The binder, a nanobody, covered a patch of a Sphingomonadales phytoene synthase where a largely hydrophobic helical surface runs into a more polar loop. All structures and binding effects described here were computed, and would have to be confirmed by experiment.

Target sequence: MNAVLDLDPPTRLAIAYARSDIRSAFALLLQIDNRFADILRNSREPMIAQIKMAWWREAFASAAETRPKGEPLLQALNETGGRIPLSALEALASAWEHLLGHEQFSQEAIDTHSELRAEAIFKTYATWMGSMDDMHPIGRSWAFETLRMGFPERFADCTMPSAPLPKARALRPLSILTMSVRTGSGLRLILHALTGV

Starting nanobody: QVQLVESGGGMVQPGGSLRLSCAASGFTVGSYWMSWVRRAPGKGPEWVSVIRSKSSRASYADSVEGRFTISRDNAKNTLYLQMNSLKPEDTALYYCARIDGPDFLLGGDYWGQGTQVTVSS

The predicted pose of the binder on its target:
Amino acid sequence: MNAVLDLDPPTRLAIAYARSDIRSAFALLLQIDNRFADILRNSREPMIAQIKMAWWREAFASAAETRPKGEPLLQALNETGGRIPLSALEALASAWEHLLGHEQFSQEAIDTHSELRAEAIFKTYATWMGSMDDMHPIGRSWAFETLRMGFPERFADCTMPSAPLPKARALRPLSILTMSVRTGSGLRLILHALTGV
Amino acid sequence: QVQLVESGGGMVQPGGSLRLSCAASGFTVGSYWMSWVRRAPGKGPEWVSVIRSKSSRASYADSVEGRFTISRDNAKNTLYLQMNSLKPEDTALYYCARIDGPDFLLGGDYWGQGTQVTVSS
């Protein structure tokens, strides 16, 4: 089942610009990220959210043939043939676990969350493209802004430095994700996707 | 074919104890996360406890923490719930479940028939 339709249009645009051989794996990382955001958003009891995250971690660490069959994203993970490293999945889980139980996010919690999501998604993608460039600064900026947009009531006076977008066409999906939280203009985002500016 | 059969329910006075059993067939109980869920009269399902695969690590709902203990016996392929210091609000139909996905409240796709626990004077 293709769950890409559950992702917002800017994220789908970024996926469309990914190289075809890793597009499904990139989409899957973003789908799992969204699922973990939903656990934080929808769970009224932090302990239940924590237990759900532990279940995901165990499933990620399991051999593909032994993973539970009742979760479509795990079946999609099996189909990636190990393309997504376990360390990326664990970093993603850790990022969202770090926010559980907080009515208000501290600057420290946001910094840790943003670093781990940048590690899980932006570094992983850059590694697939063979880039030696450090994508953590723009990844942290993207993670911060998506978190703020998704959970505005939980922010106090927290900040995150912005960073220059990468110019390389191979890294365009990452710059599309980041530009999408910097502009409210769909036309500007499409122009960036096409031109890199 | 996966089957789960609960037993050990009954009527007991407040402060009493019961031990529920869940006999599993068609799969190895130690290979899955297993849970207990209860449904009180007029209420929706409530998660009670979960035990992780291949370990004794367990978690409990706040309402039963310190009073209930989940365990399993892999040799008998059976899950247990030891319930102590029972209260009238523990009255419910108790189900065991194999966890196939992250929604522990619904117990995944595999449920037993349930065993009734009634706590009243």
């Amino acid at each position: 089942m293709n769950a890409v339709l559950d992702l917002d249009p800017p994220t789908r645009l970024a996926i469309a610009y990914a190289r075809s051989d890793i597009r499904s794996a990139f989409a899957l990382l973003l789908q799992i990220d969204n699922r973990f955001a939903d656990i934080l958003r929808n769970s009224r009891e932090p302990m239940i959210a924590q237990i759900k995250m532990a279940w995901w971690r165990e499933a990620f660490a399991s051999a593909a043939e032994t993973r539970p069959k009742g979760e479509p994203l795990l079946q999609a993970l099996n189909e990636t043939g190990g393309r997504i490293p376990l360390s990326a999945l664990e970093a993603l889980a850790s990022a969202w676990e770090h926010l559980l139980g907080h009515e208000q996010f501290s600057q420290e919690a946001i910094d840790t969350h943003s670093e781990l999501r940048a590690e899980a998604i932006f570094k992983t993608y850059a590694t697939w493209m063979g880039s030696m460039d450090d994508m953590h600064p723009i990844g942290r900026s993207w993670a911060f802004e998506t978190l703020r947009m998704g959970f505005p009531e939980r922010f106090a006076d927290c900040t995150m430095p912005s960073a220059p977008l990468p110019k390389a066409r191979a890294l365009r999906p990452l710059s599309i994700l980041t530009m999408s939280v910097r502009t409210g203009s769909g036309l500007r985002l499409i122009l960036h996707a096409l031109t890199g500016v | 074919q996966v089957q789960l059969v609960e037993s050990g329910g009954g009527m007991v006075q407040p402060g009493g104890s019961l031990r529920l059993s869940c006999a599993a067939s068609g799969f190895t109980v130690g290979s899955y996360w297993m849970s207990w869920v209860r449904r009180a009269p007029g209420k929706g399902p409530e998660w009670v406890s979960v035990i992780r695969s291949k370990s004794s690590r367990a978690s409990y709902a706040d309402s039963v923490e310190g009073r209930f203990t989940i365990s399993r016996d892999n040799a008998k392929n059976t899950l247990y719930l030891q319930m102590n210091s029972l209260k009238p609000e523990d009255t419910a139909l108790y189900y065991c479940a194999r966890i196939d996905g992250p929604d522990f409240l619904l117990g995944g796709d595999y449920w037993g028939q349930g065993t009734q626990v009634t706590v009243s004077s």

Residues are numbered sequentially along each chain, not by an antibody scheme. At the start, the binder's W33 in CDR1 lay against target A54, W55 and E58, and both it and S53 in CDR2 hydrogen-bonded to that glutamate. Framework W47 covered target M47, I48 and I51, with the binder's S59 also meeting I51. In CDR3, P102 rested on target W55 and W56, F104 met target I51 and W55, and D100 shared a backbone hydrogen bond with target G70.

The first mutant, R52V in CDR2, ranked lower than the starting design. The arginine had only grazed target A54 and E58, yet with valine the binder could not be placed reliably. A short, branched side chain may have offered too little reach toward the helix.

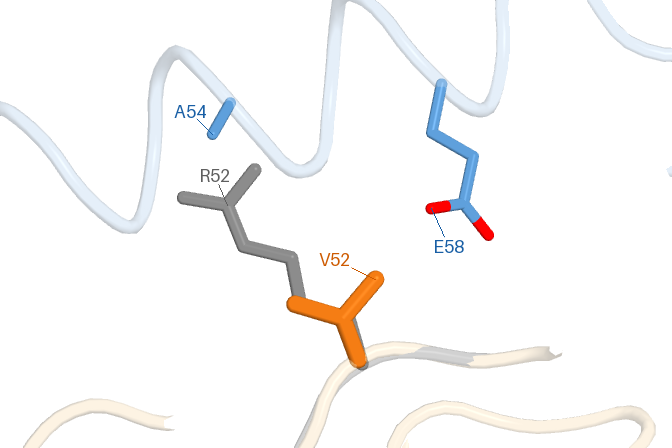
R52V laid onto the earlier pose near target A54 and E58, with the old side chain gray, the new one orange and target residues blue. Each close-up shows one of several predicted models, with close polar atoms joined by dashes; the discussion ignores those that don't recur across predictions.

L105I in CDR3 was predicted to boost binding and became the best design so far. Neither leucine nor isoleucine made a lasting contact with the target, and the binder's F104 lost its packing against target W55. The contacts did not explain the gain, though branching closer to the backbone could have altered the loop's shape.

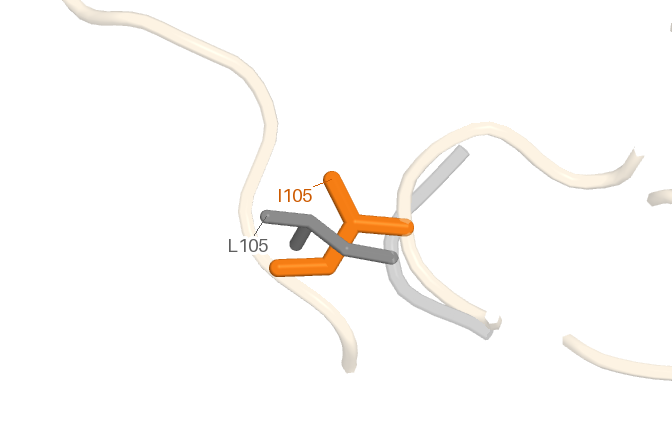
L105I, with no target residue near enough to be drawn.

Built on that design, R52L+F104V underperformed badly in silico. The swaps shortened the side chain beside target A54 and E58 and removed the ring lying on target I51. No dependable pose emerged, and the cost could not be divided between them.

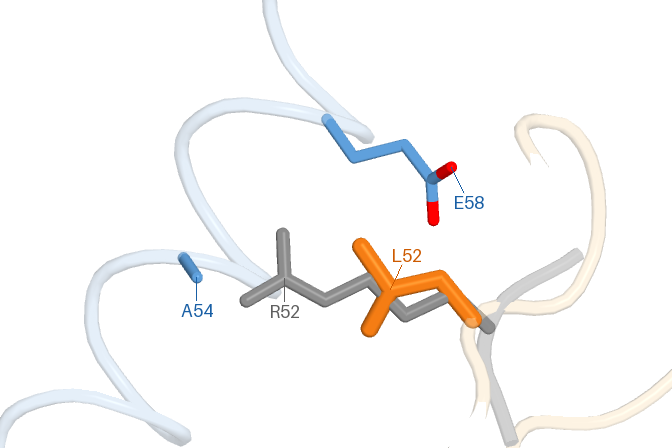
R52L beside target A54 and E58.

S55T in CDR2 ranked lower than the best design so far. Threonine keeps serine's hydroxyl and adds a methyl group, but neither residue engaged the target consistently, so the contacts offered no reason for the decline.

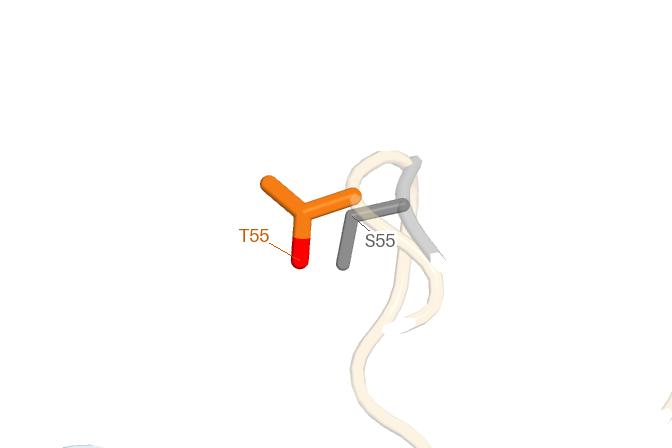
S55T, with no target residue within drawing distance.

G30R+R52W+K54A was predicted to diminish binding. The new tryptophan packed against target A54, which arginine had only skimmed, and the new alanine brushed target E58, while position 30 in CDR1 stayed out of contact. Elsewhere, the binder's D100 lost its backbone bond to target G70. Any benefit from the added packing was apparently outweighed, though no single swap could be blamed.

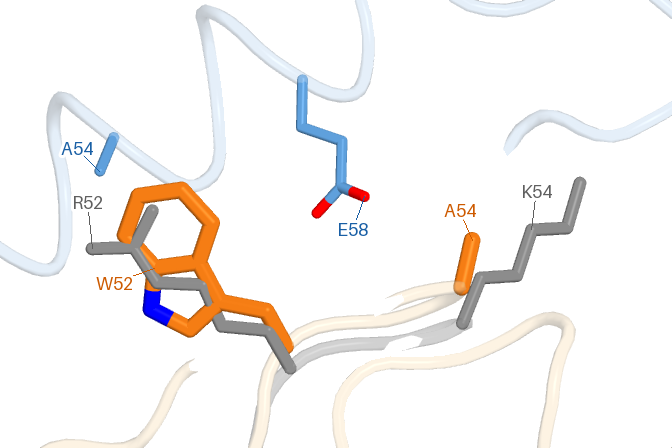
R52W and K54A with target A54 and E58.

W33I+P102L ranked far lower, and the model could not settle on a binding mode. Both original residues had lain against target W55. Isoleucine lacks tryptophan's broad face and the ring NH that can bond to target E58, while leucine releases the backbone constraint of proline. Either loss could have unsettled the interface.

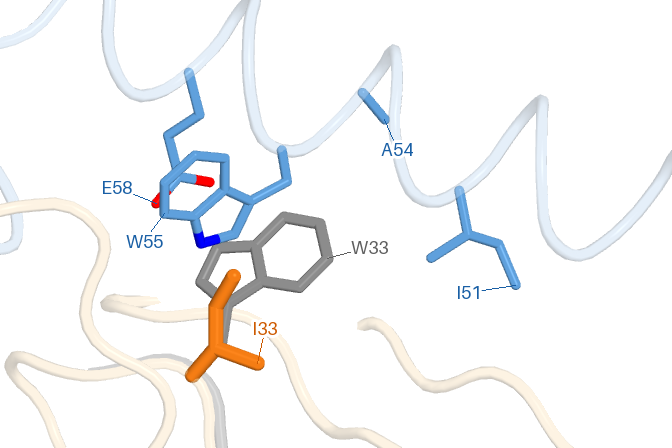
W33I laid onto the earlier pose, with target I51, A54, W55 and E58.

The mutant R52L+G101Q+F104Y underperformed in silico. In CDR3, glutamine reached where glycine could not, bonding to the backbone of target G70 and lying against target E71. However, the binder's D100 lost its own bond to G70, tyrosine did not keep phenylalanine's contact with target I51, and leucine only grazed target E58. The new loop contacts seemed to be a poor exchange for those given up.

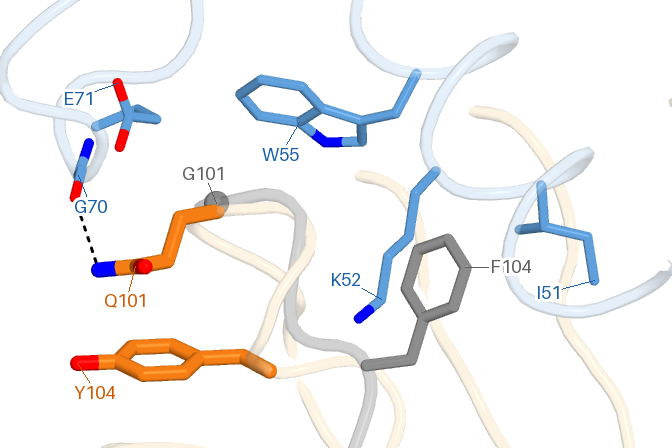
G101Q and F104Y among target I51, K52, W55, G70 and E71.

W33F+G101L ranked lower than the best design so far. Phenylalanine covered target I51, A54, W55 and E58, but its ring has no donor for the hydrogen bond to E58. Leucine leaned on target E71, and the bond from binder D100 to target G70 disappeared. Extra packing may not have compensated for the missing hydrogen bonds.

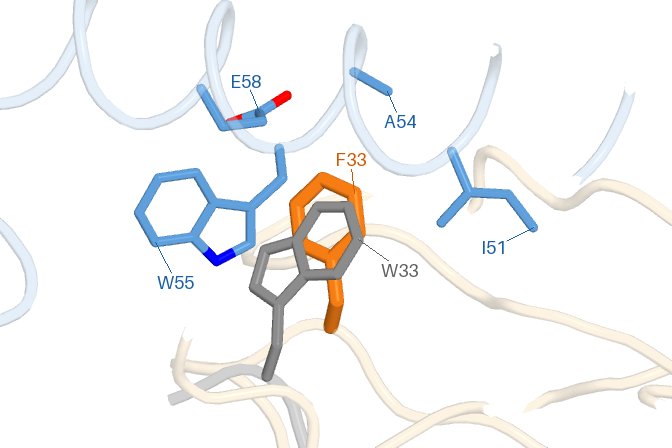
W33F against target I51, A54, W55 and E58.

S53P+P102D+F104M was predicted to diminish binding sharply and gave no trustworthy pose. It removed the serine that bonded to target E58, put a charge where proline had met target W55 and W56, and replaced the ring on target I51 with a flexible chain. Burying a carboxylate is generally costly, but that was only one possible cause.

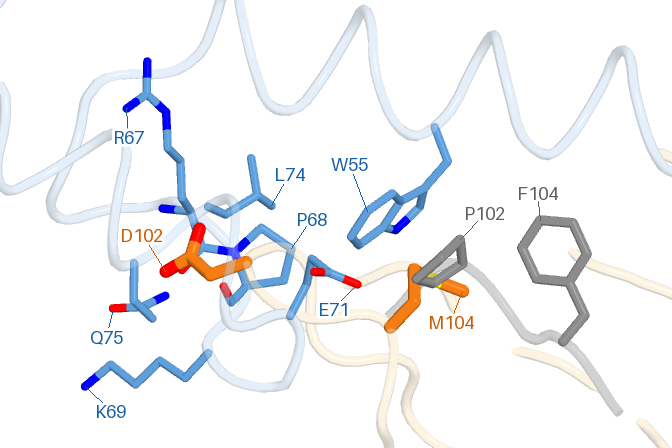
F104M and P102D laid onto the earlier pose, with target W55, R67, P68, K69, E71, L74 and Q75.

W33L+S53Y+F104R ranked far lower, its placement on the target uncertain. Both binder residues that had hydrogen-bonded to target E58 were replaced, and a charged arginine took over a position beside the hydrophobic target I51. The result was consistent with a need for those bonds, without isolating it.

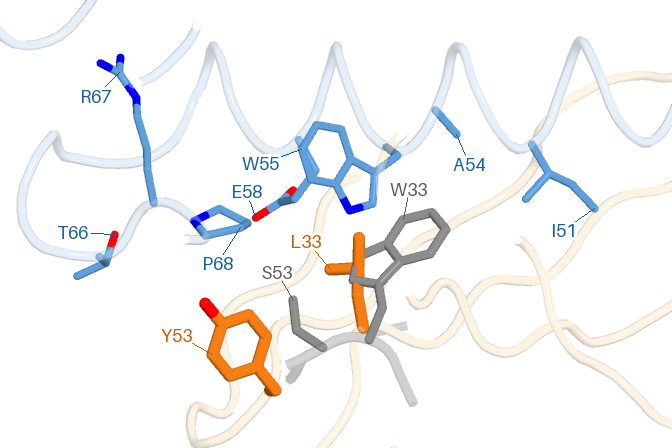
W33L and S53Y with target I51, A54, W55, E58, T66, R67 and P68.

V29F+R52W outperformed the best design so far in silico, and both swaps were carried forward with L105I. Tryptophan turned a glancing contact into packing on target A54, whose small side chain plausibly left room for a flat ring. F29 in CDR1, like the valine before it, had no stable target contact, but the nearby binder Y32 now lay against target P68. R52W had also appeared in a lower-ranking mutant, so the accompanying swaps evidently mattered, and neither swap here could take sole credit.

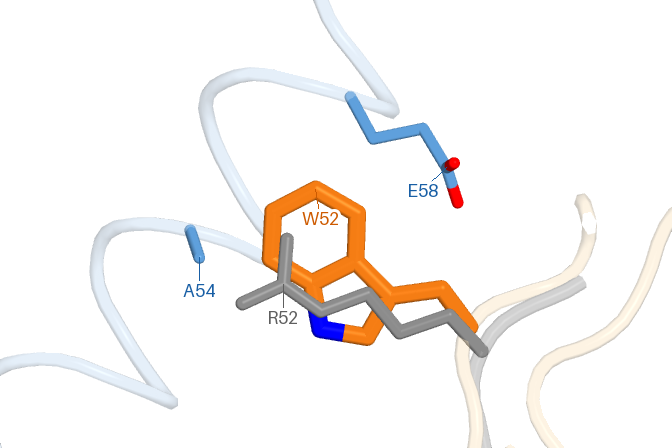
R52W next to target A54 and E58.

On this new background, W52M+R57Q in CDR2 was predicted to diminish binding. Methionine lay against target E58, whereas tryptophan had covered target A54, and binder position 57 held no regular contact before or after. Losing the ring on A54 was a plausible cause, although the loss of arginine's charge could also have contributed.

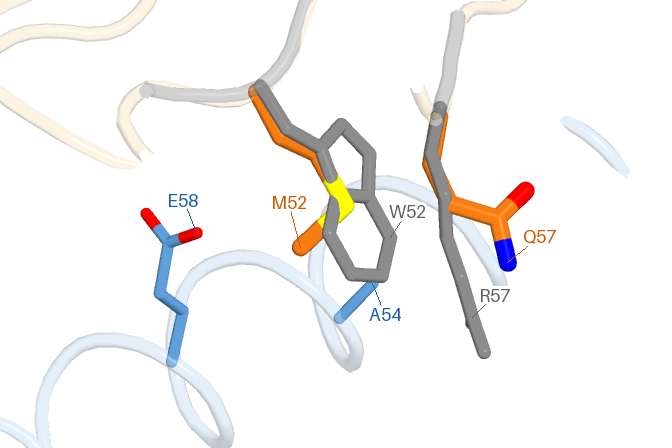
W52M and R57Q with target A54 and E58.

I99V+P102A+I105P, all in CDR3, ranked far lower. P102 had by now been nestled against target K52, W55 and W56, whereas alanine merely brushed target R35, K52 and E71. Position 99 still skimmed target W55, and P105 packed against target I48. The binder's Y32 and F104 gained hydrogen bonds to target K69 and K52, respectively, but its W33 lost contact with target I51. The interface appeared to have shifted, with the new bonds failing to make up for proline's fit against the tryptophans.

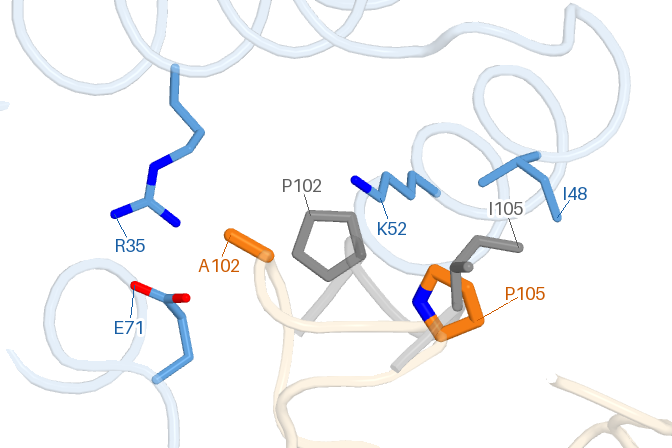
P102A and I105P with target R35, I48, K52 and E71, the old binder laid onto the new pose.

D100L+P102L+D103G underperformed by a wide margin in silico and could not be positioned with confidence. The binder's D100 had rested on target G70, and its D103 had formed a salt bridge with target K52. Removing both charges, exchanging the proline and adding a flexible glycine may have cost CDR3 its shape as well as its contacts.

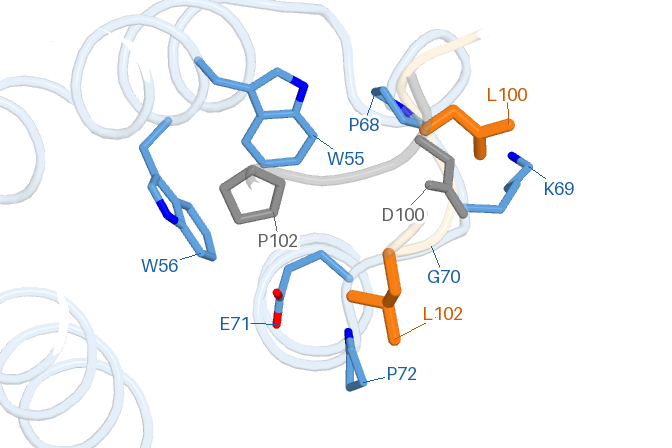
P102L and D100L laid onto the earlier pose, with target W55, W56 and P68 through P72.

The single CDR3 swap L106P was predicted to diminish binding greatly. Neither residue held a persistent contact with the target, so the interface gave no direct explanation. Proline's restricted backbone may have been incompatible with the loop as it then stood.

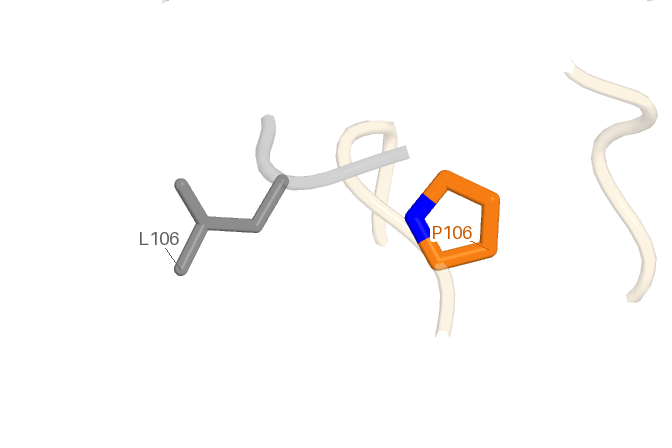
L106P, with the old binder laid onto the new pose and no target residue close enough to show.

G30R+F104S+L106P ranked far higher and became the best design so far. The binder's F104 had covered target I48, I51 and K52, and serine gave up those contacts. In their place, P106 packed against target I48 and I105 against target K52, while the backbone of binder K54 gained a hydrogen bond to target E58. R30 made no lasting contact. Because L106P alone had ranked far lower, its effect depended on its partners. Perhaps removing the bulky phenylalanine let the proline-stiffened loop settle onto the helix, though a role for G30R could not be excluded.

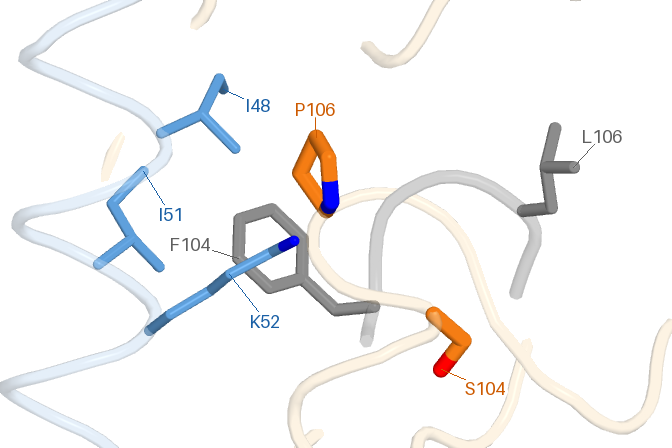
F104S and L106P with target I48, I51 and K52.

W33L+K54Q, made from that design, underperformed severely in silico and yielded no reliable pose. The tryptophan had spanned target I51, A54, W55 and E58, and both replaced residues had hydrogen-bonded to E58. Glutamine could in principle keep lysine's backbone bond, whereas leucine could reproduce neither the ring nor its donor, making W33L the likelier, though unproven, cause.

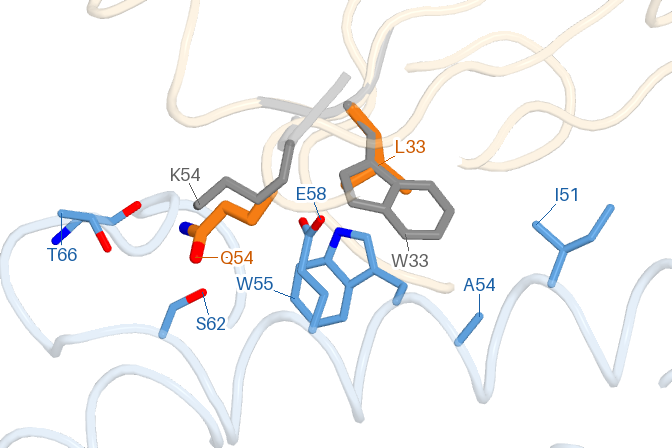
W33L and K54Q laid onto the earlier pose, with target I51, A54, W55, E58, S62 and T66.

The best design overall therefore carried V29F+G30R+R52W+F104S+L105I+L106P. It ranked far higher than the start, and its interface was predicted with confidence.

Final nanobody: QVQLVESGGGMVQPGGSLRLSCAASGFTFRSYWMSWVRRAPGKGPEWVSVIWSKSSRASYADSVEGRFTISRDNAKNTLYLQMNSLKPEDTALYYCARIDGPDSIPGGDYWGQGTQVTVSS

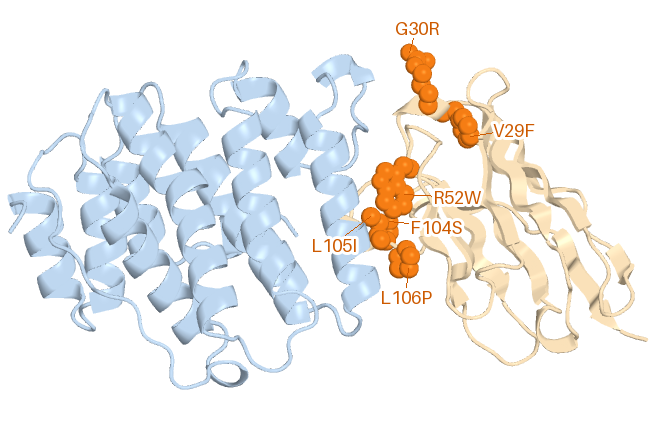
The whole final complex, with the target pale blue, the binder pale orange and the side chains that differ from the start as orange spheres.

Against this target, the predictions favored broad hydrophobic cover of the helix together with hydrogen bonds to its E58. The binder's W33 supplied both, and its P102 set a compact, rigid ring against target K52, W55 and W56. Every mutant that replaced either ranked lower, although each also carried other swaps. In CDR2, the favored arrangement was a large aromatic at 52 over target A54 and E58, with the small, polar S53 and the backbone of K54 bonding to that glutamate.

Around target M47, I48 and I51, the preferred binder side chains were nonpolar: W47, V50, I105 and P106, with the small S59 alongside. That proline was favored only in company with F104S and G30R. On the target's loop, the binder's S31 bonded to the backbone of T66 and its aromatic Y32 lay against P68. The predictions argued against smaller aliphatic residues at binder position 52, threonine at 55, and combinations that enlarged G101 or removed the hydrogen bonds to target E58. They favored keeping W33, S53 and P102 in place and treating positions 104 to 106 as a unit.